Client: The target is a nitroreductase from Chloroflexota, possibly just one domain. The site lies mainly along its helical N-terminal stretch and the following loop.

Target sequence: MLRFQLIKWFSSFHKYVLIKSNGRLMHNLSGHNMLLLENIGRKTSQIHQTPLLYIKSSESTFLTAGSFGGHPKHPAWFLNIKDIKKTNLIVKGKKLSVDIHILSGNKKKEAWRKLILEYPGFSRYQEKTSRPIPVIEFTASND

Starting minibinder, 92 residues: ESEAKRFAKAAAEPMKEELKKSKHELAVKNADKIHKILVDMIDDLEKLTLDQLFDKYEKRIIEEIVEPNGITEEEAGEILNEATKITEELAQ

Predicted starting complex, target first:
Amino acid sequence: MLRFQLIKWFSSFHKYVLIKSNGRLMHNLSGHNMLLLENIGRKTSQIHQTPLLYIKSSESTFLTAGSFGGHPKHPAWFLNIKDIKKTNLIVKGKKLSVDIHILSGNKKKEAWRKLILEYPGFSRYQEKTSRPIPVIEFTASND
Amino acid sequence: ESEAKRFAKAAAEPMKEELKKSKHELAVKNADKIHKILVDMIDDLEKLTLDQLFDKYEKRIIEEIVEPNGITEEEAGEILNEATKITEELAQ
């Protein structure tokens, strides 16, 4: 599917700029904040850094969605993190240790509403797929 | 032009140069168009939402790469997969 390859290519280029600038440049993309999610390949054991649009719900809490542009399958980064409790983010050039919470019920509904308010394209992505798009909350850990 | 935009456009040059060296013949043939598309996407980041950006550039790839080369969208996707692979290698 051509659109998904385009998204993957641009995402890889965005990652390249973020990495080569030590996370300083393009952490705001089209007016939206972007983080890098560290995720370990389930099959390869390789460490990946994946750029994701996010919002802050508090000073220590970050929300994102596994939309993959409306693709019928979950993105690889989501599958890599769905069964682990902790990972690292790079947010505006700073590395943070975070707890992972895949939201459900009313917490998911409220977080999804906030994500759509920030980026209405998420609603359009959900229309393109029967897959319920997962909503992930990352919370900075003290440990 | 912002520092981020200048840096991104400079980063696009090695991607073009590595595409021209690829063993993927369609990627080599279309390397200049892929580069131009990327530069134009960078310029449009301030003007378009991400959804609008991908709508515009999917259409542009169809019009400028798929149709003129007489290839399928799947084959055009393979060109983008090659560009992705090269970009990931450059990021390392």

Consultant: Every structure and outcome here is computed, not measured. Each variant is compared with the reference, the best design so far, and all changes are in the binder.

Client: Ala11 touches target Phe13 and Tyr16; Glu58 touches target Leu2 and salt-bridges Arg3. Does p.Ala11Gln/p.Glu58Gln damage the interface?

Consultant: No, binding is predicted to hold. Gln11 adds target Val17, and Gln58 hydrogen-bonds to Arg3, perhaps substituting for the charge pair.

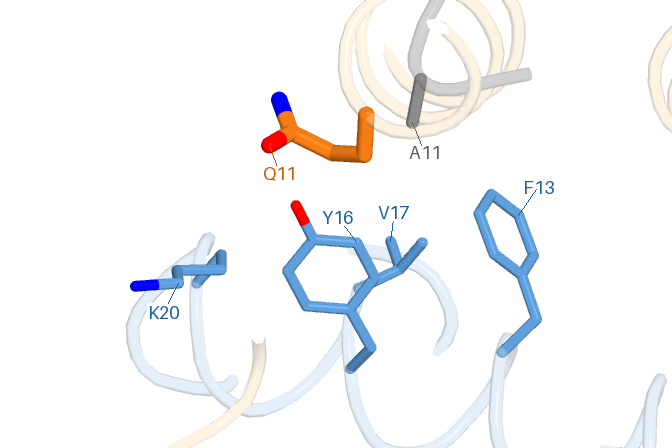
Binder p.Ala11Gln (old side chain gray, new orange) beside target Phe13, Tyr16 and Val17 (blue). The close-ups each come from a single predicted structure, whose polar contacts are dashed; only those that persist from model to model count as bonds in the text.

Client: Ala8 rests on target Phe13, while Thr84 grazes the area around Trp9. Does p.Ala8Gly/p.Thr84Ala strengthen, weaken or preserve binding?

Consultant: Preserves it, by this prediction. Gly8 loosens from target Phe13 while Ala84 settles against Trp9, possibly an even trade.

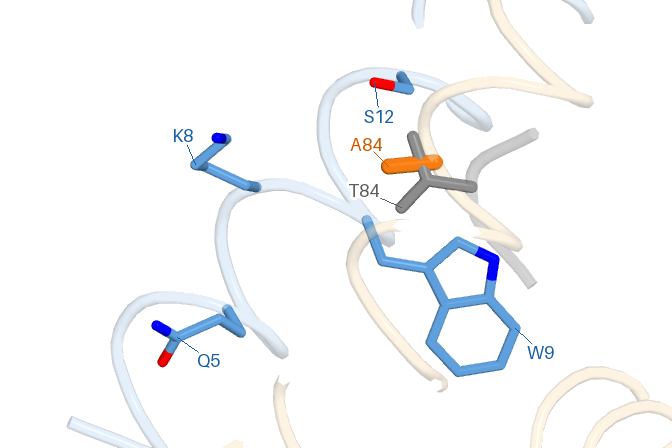
p.Thr84Ala beside target Trp9 and Ser12.

Client: In helix 4, Gly77 and Asn81 both skim target Gln5. Is the effect of p.Gly77Thr/p.Asn81Gln on affinity positive, negative or null?

Consultant: Null, as modelled. Both new side chains meet target Gln5, but covering that polar residue apparently adds little.

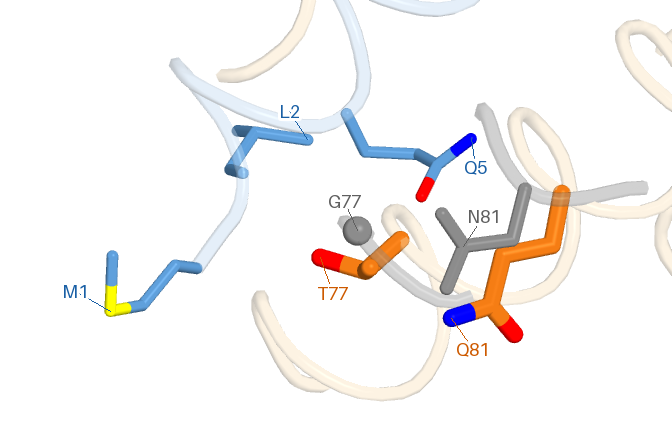
p.Gly77Thr/p.Asn81Gln beside target Leu2 and Gln5.

Client: Ile37 contacts target Trp9; terminal Gln92 hardly reaches Lys20. Evaluate p.Ile37Ser/p.Gln92Val.

Consultant: No discernible effect on predicted affinity. Val92 stays peripheral, and Ser37 releases target Trp9, which other binder residues probably cover well enough.

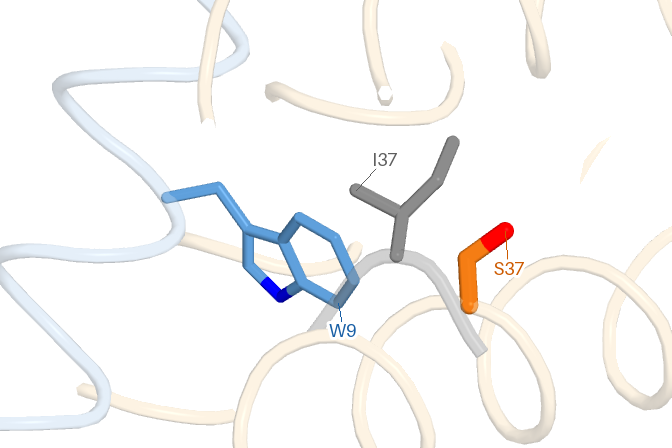
p.Ile37Ser beside target Trp9.

Client: Met41 touches target Leu6 and Phe10; Asp51 pairs with target Arg3 and Arg124. Is p.Met41Leu/p.Asp51Glu an improvement?

Consultant: No, predicted binding is neither better nor worse. Leu41 keeps Phe10, and Glu51 exchanges its salt bridges for a backbone hydrogen bond to Arg3. The contacts don't explain why these losses are tolerated.

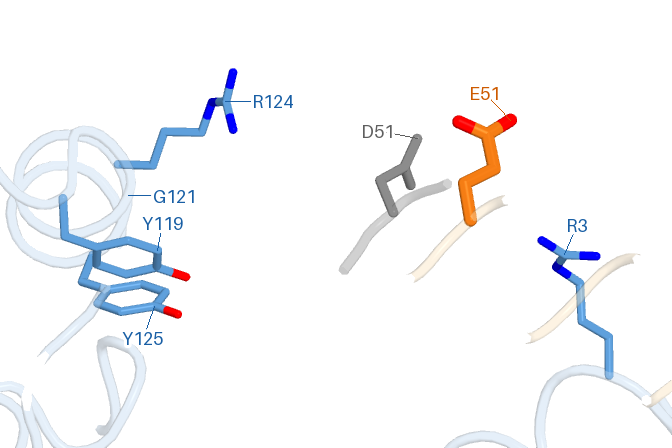
p.Asp51Glu beside target Arg3 and Arg124.

Client: Glu3 salt-bridges target Arg24, as Glu58 does target Arg3. True or false: p.Glu3Leu/p.Glu58Met weakens binding.

Consultant: False; computed binding barely shifts. Both bridges go, though Met58 still lies against target Leu2 and Arg3. Exposed charge pairs often contribute little because water competes for them, which may apply here.

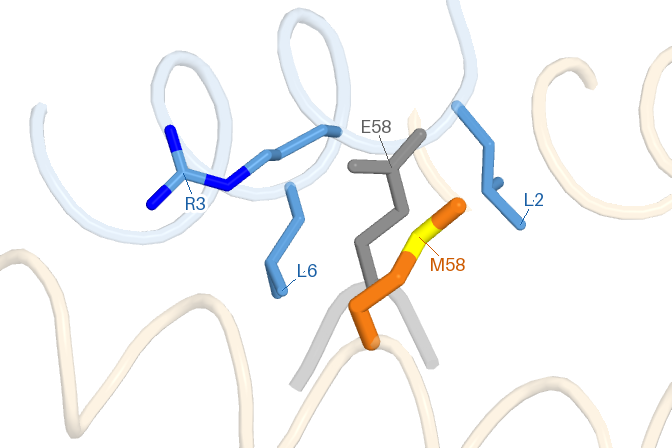
p.Glu58Met beside target Leu2 and Arg3.

Client: Ala11 faces target Phe13 and Tyr16, and Met41 faces target Leu6 and Phe10. Does p.Ala11Lys/p.Met41Tyr damage the interface?

Consultant: Yes, predicted binding suffers greatly, and no reliable bound arrangement emerges. Rigid tyrosine may crowd a space that accepts methionine or leucine, or lysine's charge may be poorly accommodated. Neither change is isolated.

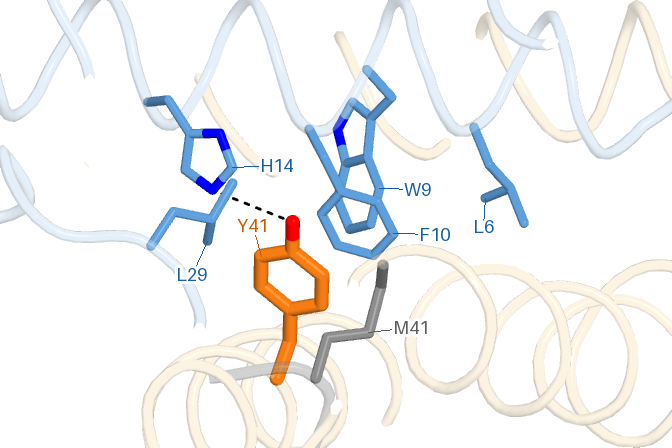
p.Met41Tyr beside target Leu6, Trp9 and Phe10.

Client: Phe7 nestles among target Val17, Lys20, Ser21 and Leu25; Tyr57 brushes Leu6. What is your estimate for p.Phe7Tyr/p.Tyr57Met?

Consultant: Binding is preserved, by this prediction. Tyr7 keeps those neighbors and hydrogen-bonds to the Lys20 backbone. Met57 reaches target Leu6, Trp9 and Phe10, but packing lost nearby may cancel the gain.

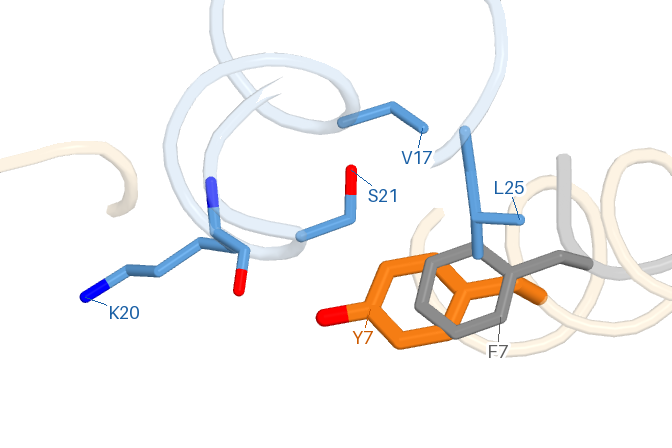
p.Phe7Tyr beside target Val17, Lys20 and Leu25.

Client: Phe54 in helix 3 covers target Leu6, Ile7 and Phe10; Gln92 skims Lys20. Is p.Phe54Ile/p.Gln92Arg positive, negative or null?

Consultant: Null, as computed. Ile54 keeps target Leu6 and Ile7 and swaps Phe10 for Arg3, suggesting a ring is optional here. Arg92 stays marginal.

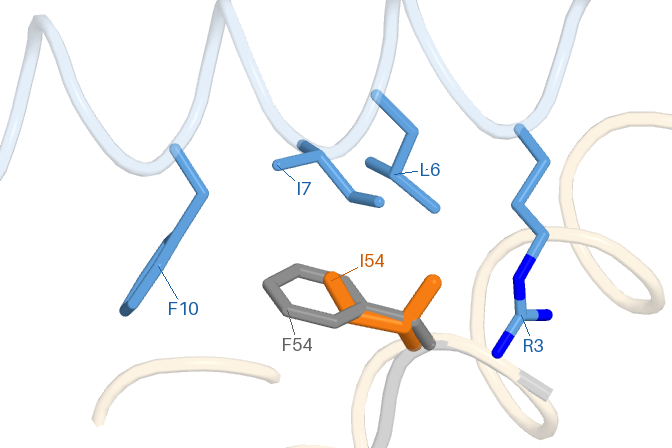
p.Phe54Ile beside target Leu6, Ile7 and Phe10.

Client: Glu58 pairs with target Arg3, and Asn81 grazes target Gln5. Evaluate p.Glu58Asn/p.Asn81Ser.

Consultant: No discernible effect on modelled affinity. Asn58 hydrogen-bonds to the Arg3 backbone and Ser81 to Gln5, probably just replacing bonds to water.

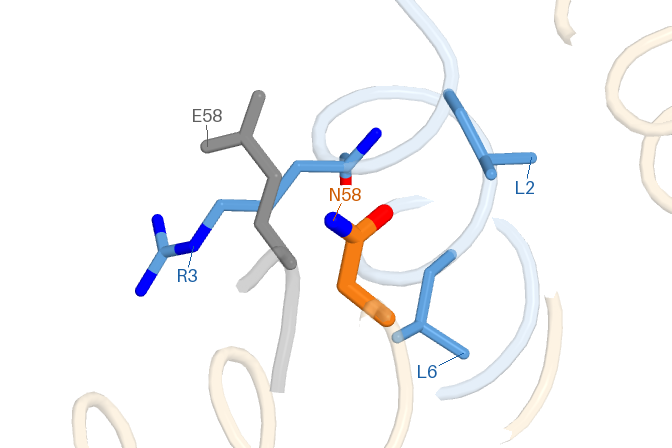
p.Glu58Asn beside target Leu2 and Arg3.

Client: Ala8 meets target Phe13; Glu58 meets target Leu2 and Arg3. Does p.Ala8Ile/p.Glu58Tyr improve binding?

Consultant: No, it is predicted to stay level. Tyr58 keeps both neighbors. Ile8 adds target Val17, Leu25 and Met26, but binder Phe7 loses Val17 and Lys20, so the bulk may only redistribute packing.

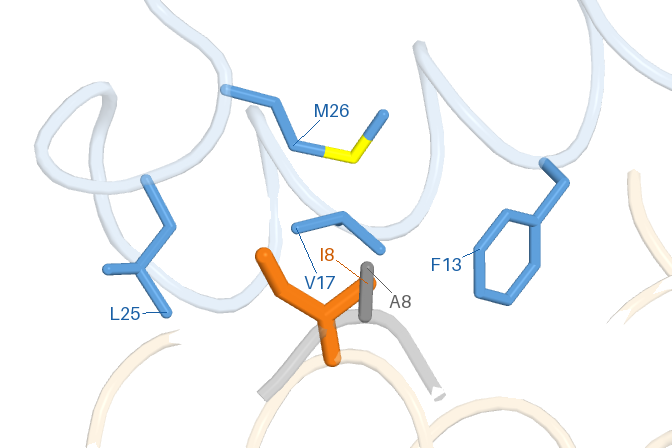
p.Ala8Ile beside target Phe13, Val17, Leu25 and Met26.

Client: Asp55 salt-bridges target Arg3; Thr87 touches target Ser12, Phe13 and Tyr16. True or false: p.Asp55Glu/p.Thr87Ile weakens binding.

Consultant: False; expected binding hardly moves. Glu55 loses the seemingly dispensable bridge, and Ile87 covers the same residues as threonine.

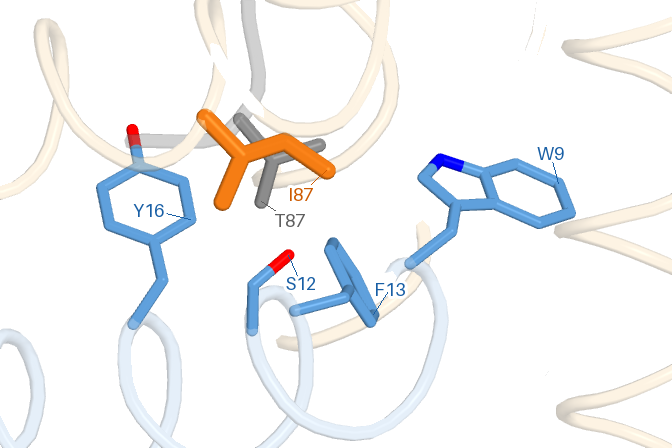
p.Thr87Ile beside target Ser12, Phe13 and Tyr16.

Client: Ala11 adjoins target Phe13 and Tyr16, and Ile62 adjoins target Leu2. Does p.Ala11Gln/p.Ile62Leu harm the interface?

Consultant: No, modelled binding holds. Gln11 adds target Val17 and a hydrogen bond to Tyr16, apparently of little value, while Leu62 retains Leu2.

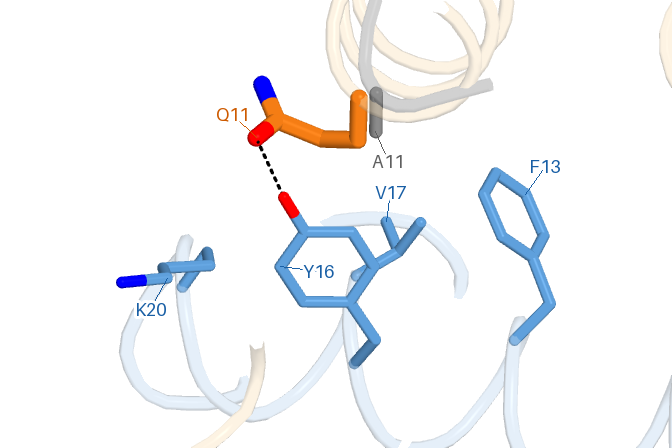
p.Ala11Gln beside target Phe13, Tyr16 and Val17.

Client: Ile61 contacts target Leu2 and Leu6, with Ile62 also on Leu2. Does p.Ile61Trp/p.Ile62Val strengthen, weaken or preserve binding?

Consultant: Preserves it, as predicted. Trp61 lies against target Leu6 and Trp9 while both positions withdraw from Leu2, plausibly balancing out.

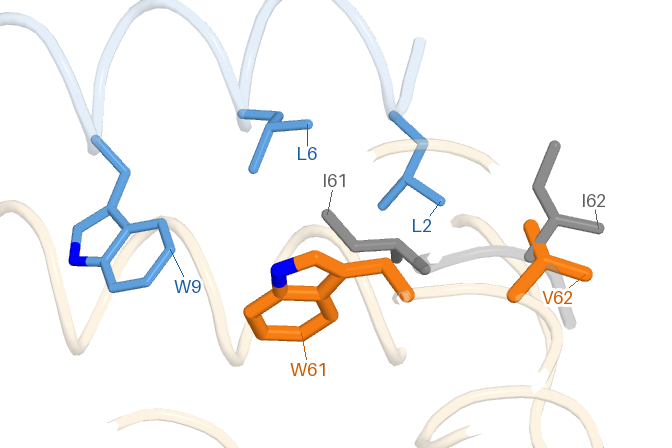
p.Ile61Trp/p.Ile62Val beside target Leu2, Leu6 and Trp9.

Client: In helix 4, Thr87 rests on target Ser12, Phe13 and Tyr16, and Glu88 brushes Ser12. Is p.Thr87Phe/p.Glu88Asp positive, negative or null?

Consultant: Strongly positive in the prediction, so this replaces the starting design as the reference. Phe87 keeps those contacts and adds target Trp9, while Asp88 salt-bridges target Lys15. The ring probably spans the aromatic patch as isoleucine cannot, and the shorter acid may sit better for pairing. Their contributions can't be separated here.

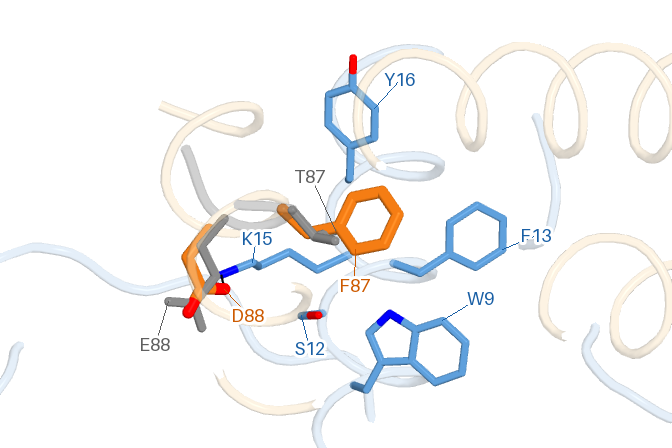
p.Thr87Phe/p.Glu88Asp beside target Trp9, Phe13, Lys15 and Tyr16.

Client: Lys5 in helix 1 has no lasting target contact; Ile62 touches target Leu2. Evaluate p.Lys5Ala/p.Ile62Leu.

Consultant: Predicted affinity increases, and both changes join the reference. Ala5 remains off the interface, Leu62 keeps Leu2, and binder Asp55 gains a bridge to target Arg124. Leu62 also appears in a neutral variant, hinting at Ala5, which favors helices and removes a positive charge. The contacts don't settle it.

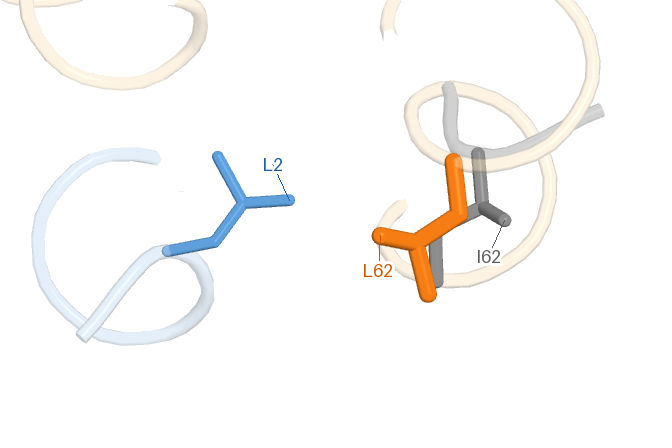
p.Ile62Leu beside target Leu2.

Client: Phe7 sits among target Val17, Lys20, Ser21 and Leu25; Asp88 pairs with target Lys15. Is p.Phe7Tyr/p.Asp88Ile an improvement?

Consultant: No, a large predicted regression. Tyr7 trades packing against Lys20 for a hydrogen bond to its backbone, and Ile88 disengages. Since Tyr7 is tolerated in an earlier variant, losing the Lys15 bridge is the likelier cause.

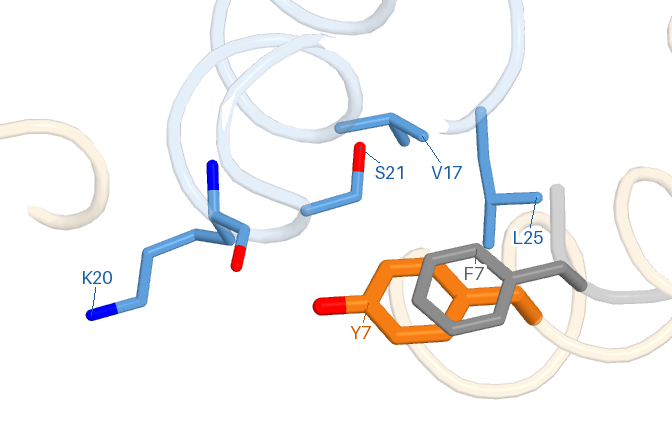
p.Phe7Tyr beside target Val17, Lys20 and Leu25.

Client: In helix 1, Ala8 touches target Phe13, and Pro14 makes no consistent contact. True or false: p.Ala8Gly/p.Pro14Lys weakens binding.

Consultant: False, it is predicted to bind more strongly and becomes the reference. Lys14 hydrogen-bonds to target Tyr16, while Gly8 only skims the surface. Gly8 also occurs in a neutral variant, so the new bond, or relief from helix-disrupting proline, seems the likelier reason.

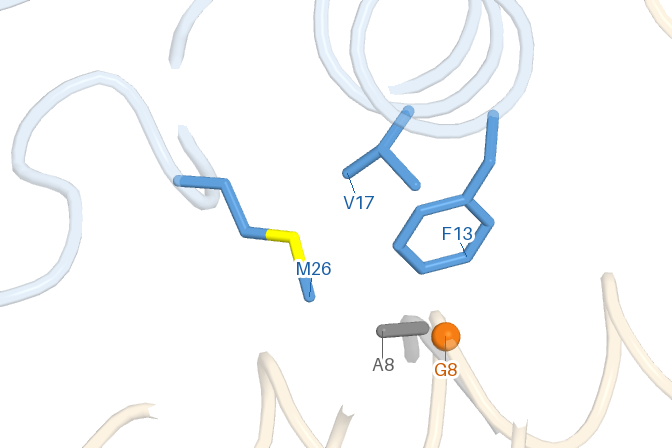
p.Ala8Gly beside target Phe13, Val17 and Met26.

Client: Leu50 contacts target Leu29, Ser30 and Tyr119; Asp88 bridges to target Lys15. Does p.Leu50Ser/p.Asp88Gly damage the interface?

Consultant: Yes, computed binding suffers badly. Ser50 merely grazes target His32, Gly88 loses the bridge, and binder Asp51 loses its bridge to target Arg3. Lost hydrophobic packing and lost charge pairing may both contribute.

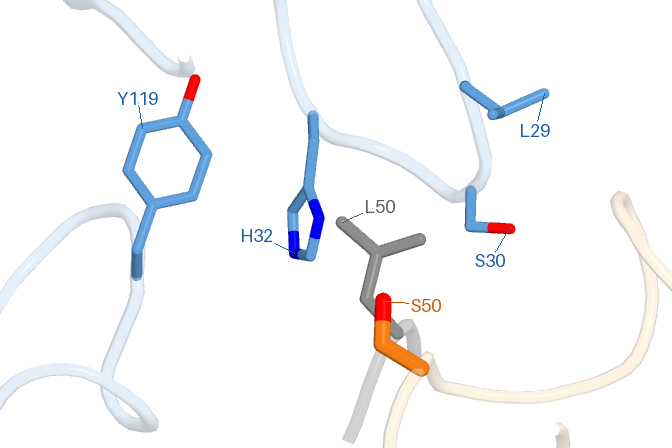
p.Leu50Ser beside target Leu29, Ser30, His32 and Tyr119.

Client: Which design comes out best?

Consultant: The one carrying p.Lys5Ala/p.Ala8Gly/p.Pro14Lys/p.Ile62Leu/p.Thr87Phe/p.Glu88Asp. It is predicted to bind far better than the start, with a confidently modelled interface.

Its sequence: ESEAARFGKAAAEKMKEELKKSKHELAVKNADKIHKILVDMIDDLEKLTLDQLFDKYEKRILEEIVEPNGITEEEAGEILNEATKIFDELAQ

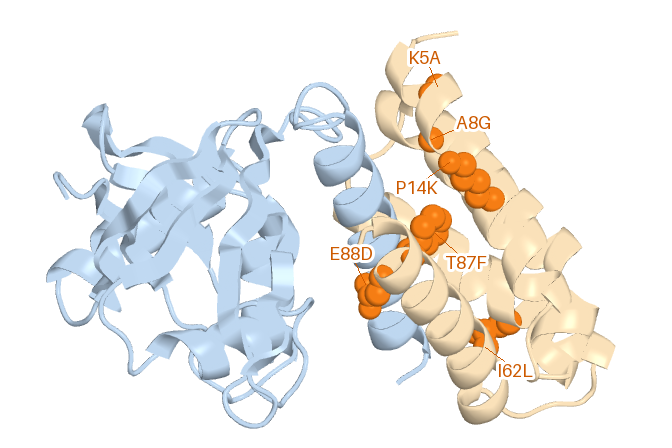
The final complex, with target pale blue, binder pale orange and changed side chains as orange spheres.

Client: What does this target want from a binder?

Consultant: The predictions favor hydrophobic cover for the target's helical face of Leu6, Trp9, Phe10, Phe13 and Tyr16. Binder Leu38, Met41, Phe54 and Leu80 supply much of it, with Phe7 and Leu50 reaching the adjoining loops. The clearest preference is for aromatic Phe87 together with Asp88, which pairs with target Lys15. The favored helix 1 has Ala5, Gly8 and Lys14, the last bonding to target Tyr16.

Binder position 58 accepts varied side chains, and extra contacts around target Gln5 bring no predicted gain. The predictions argue against removing the acid at 88, shrinking Leu50 to a polar residue, or combining Lys11 with Tyr41, though each warning rests on paired changes.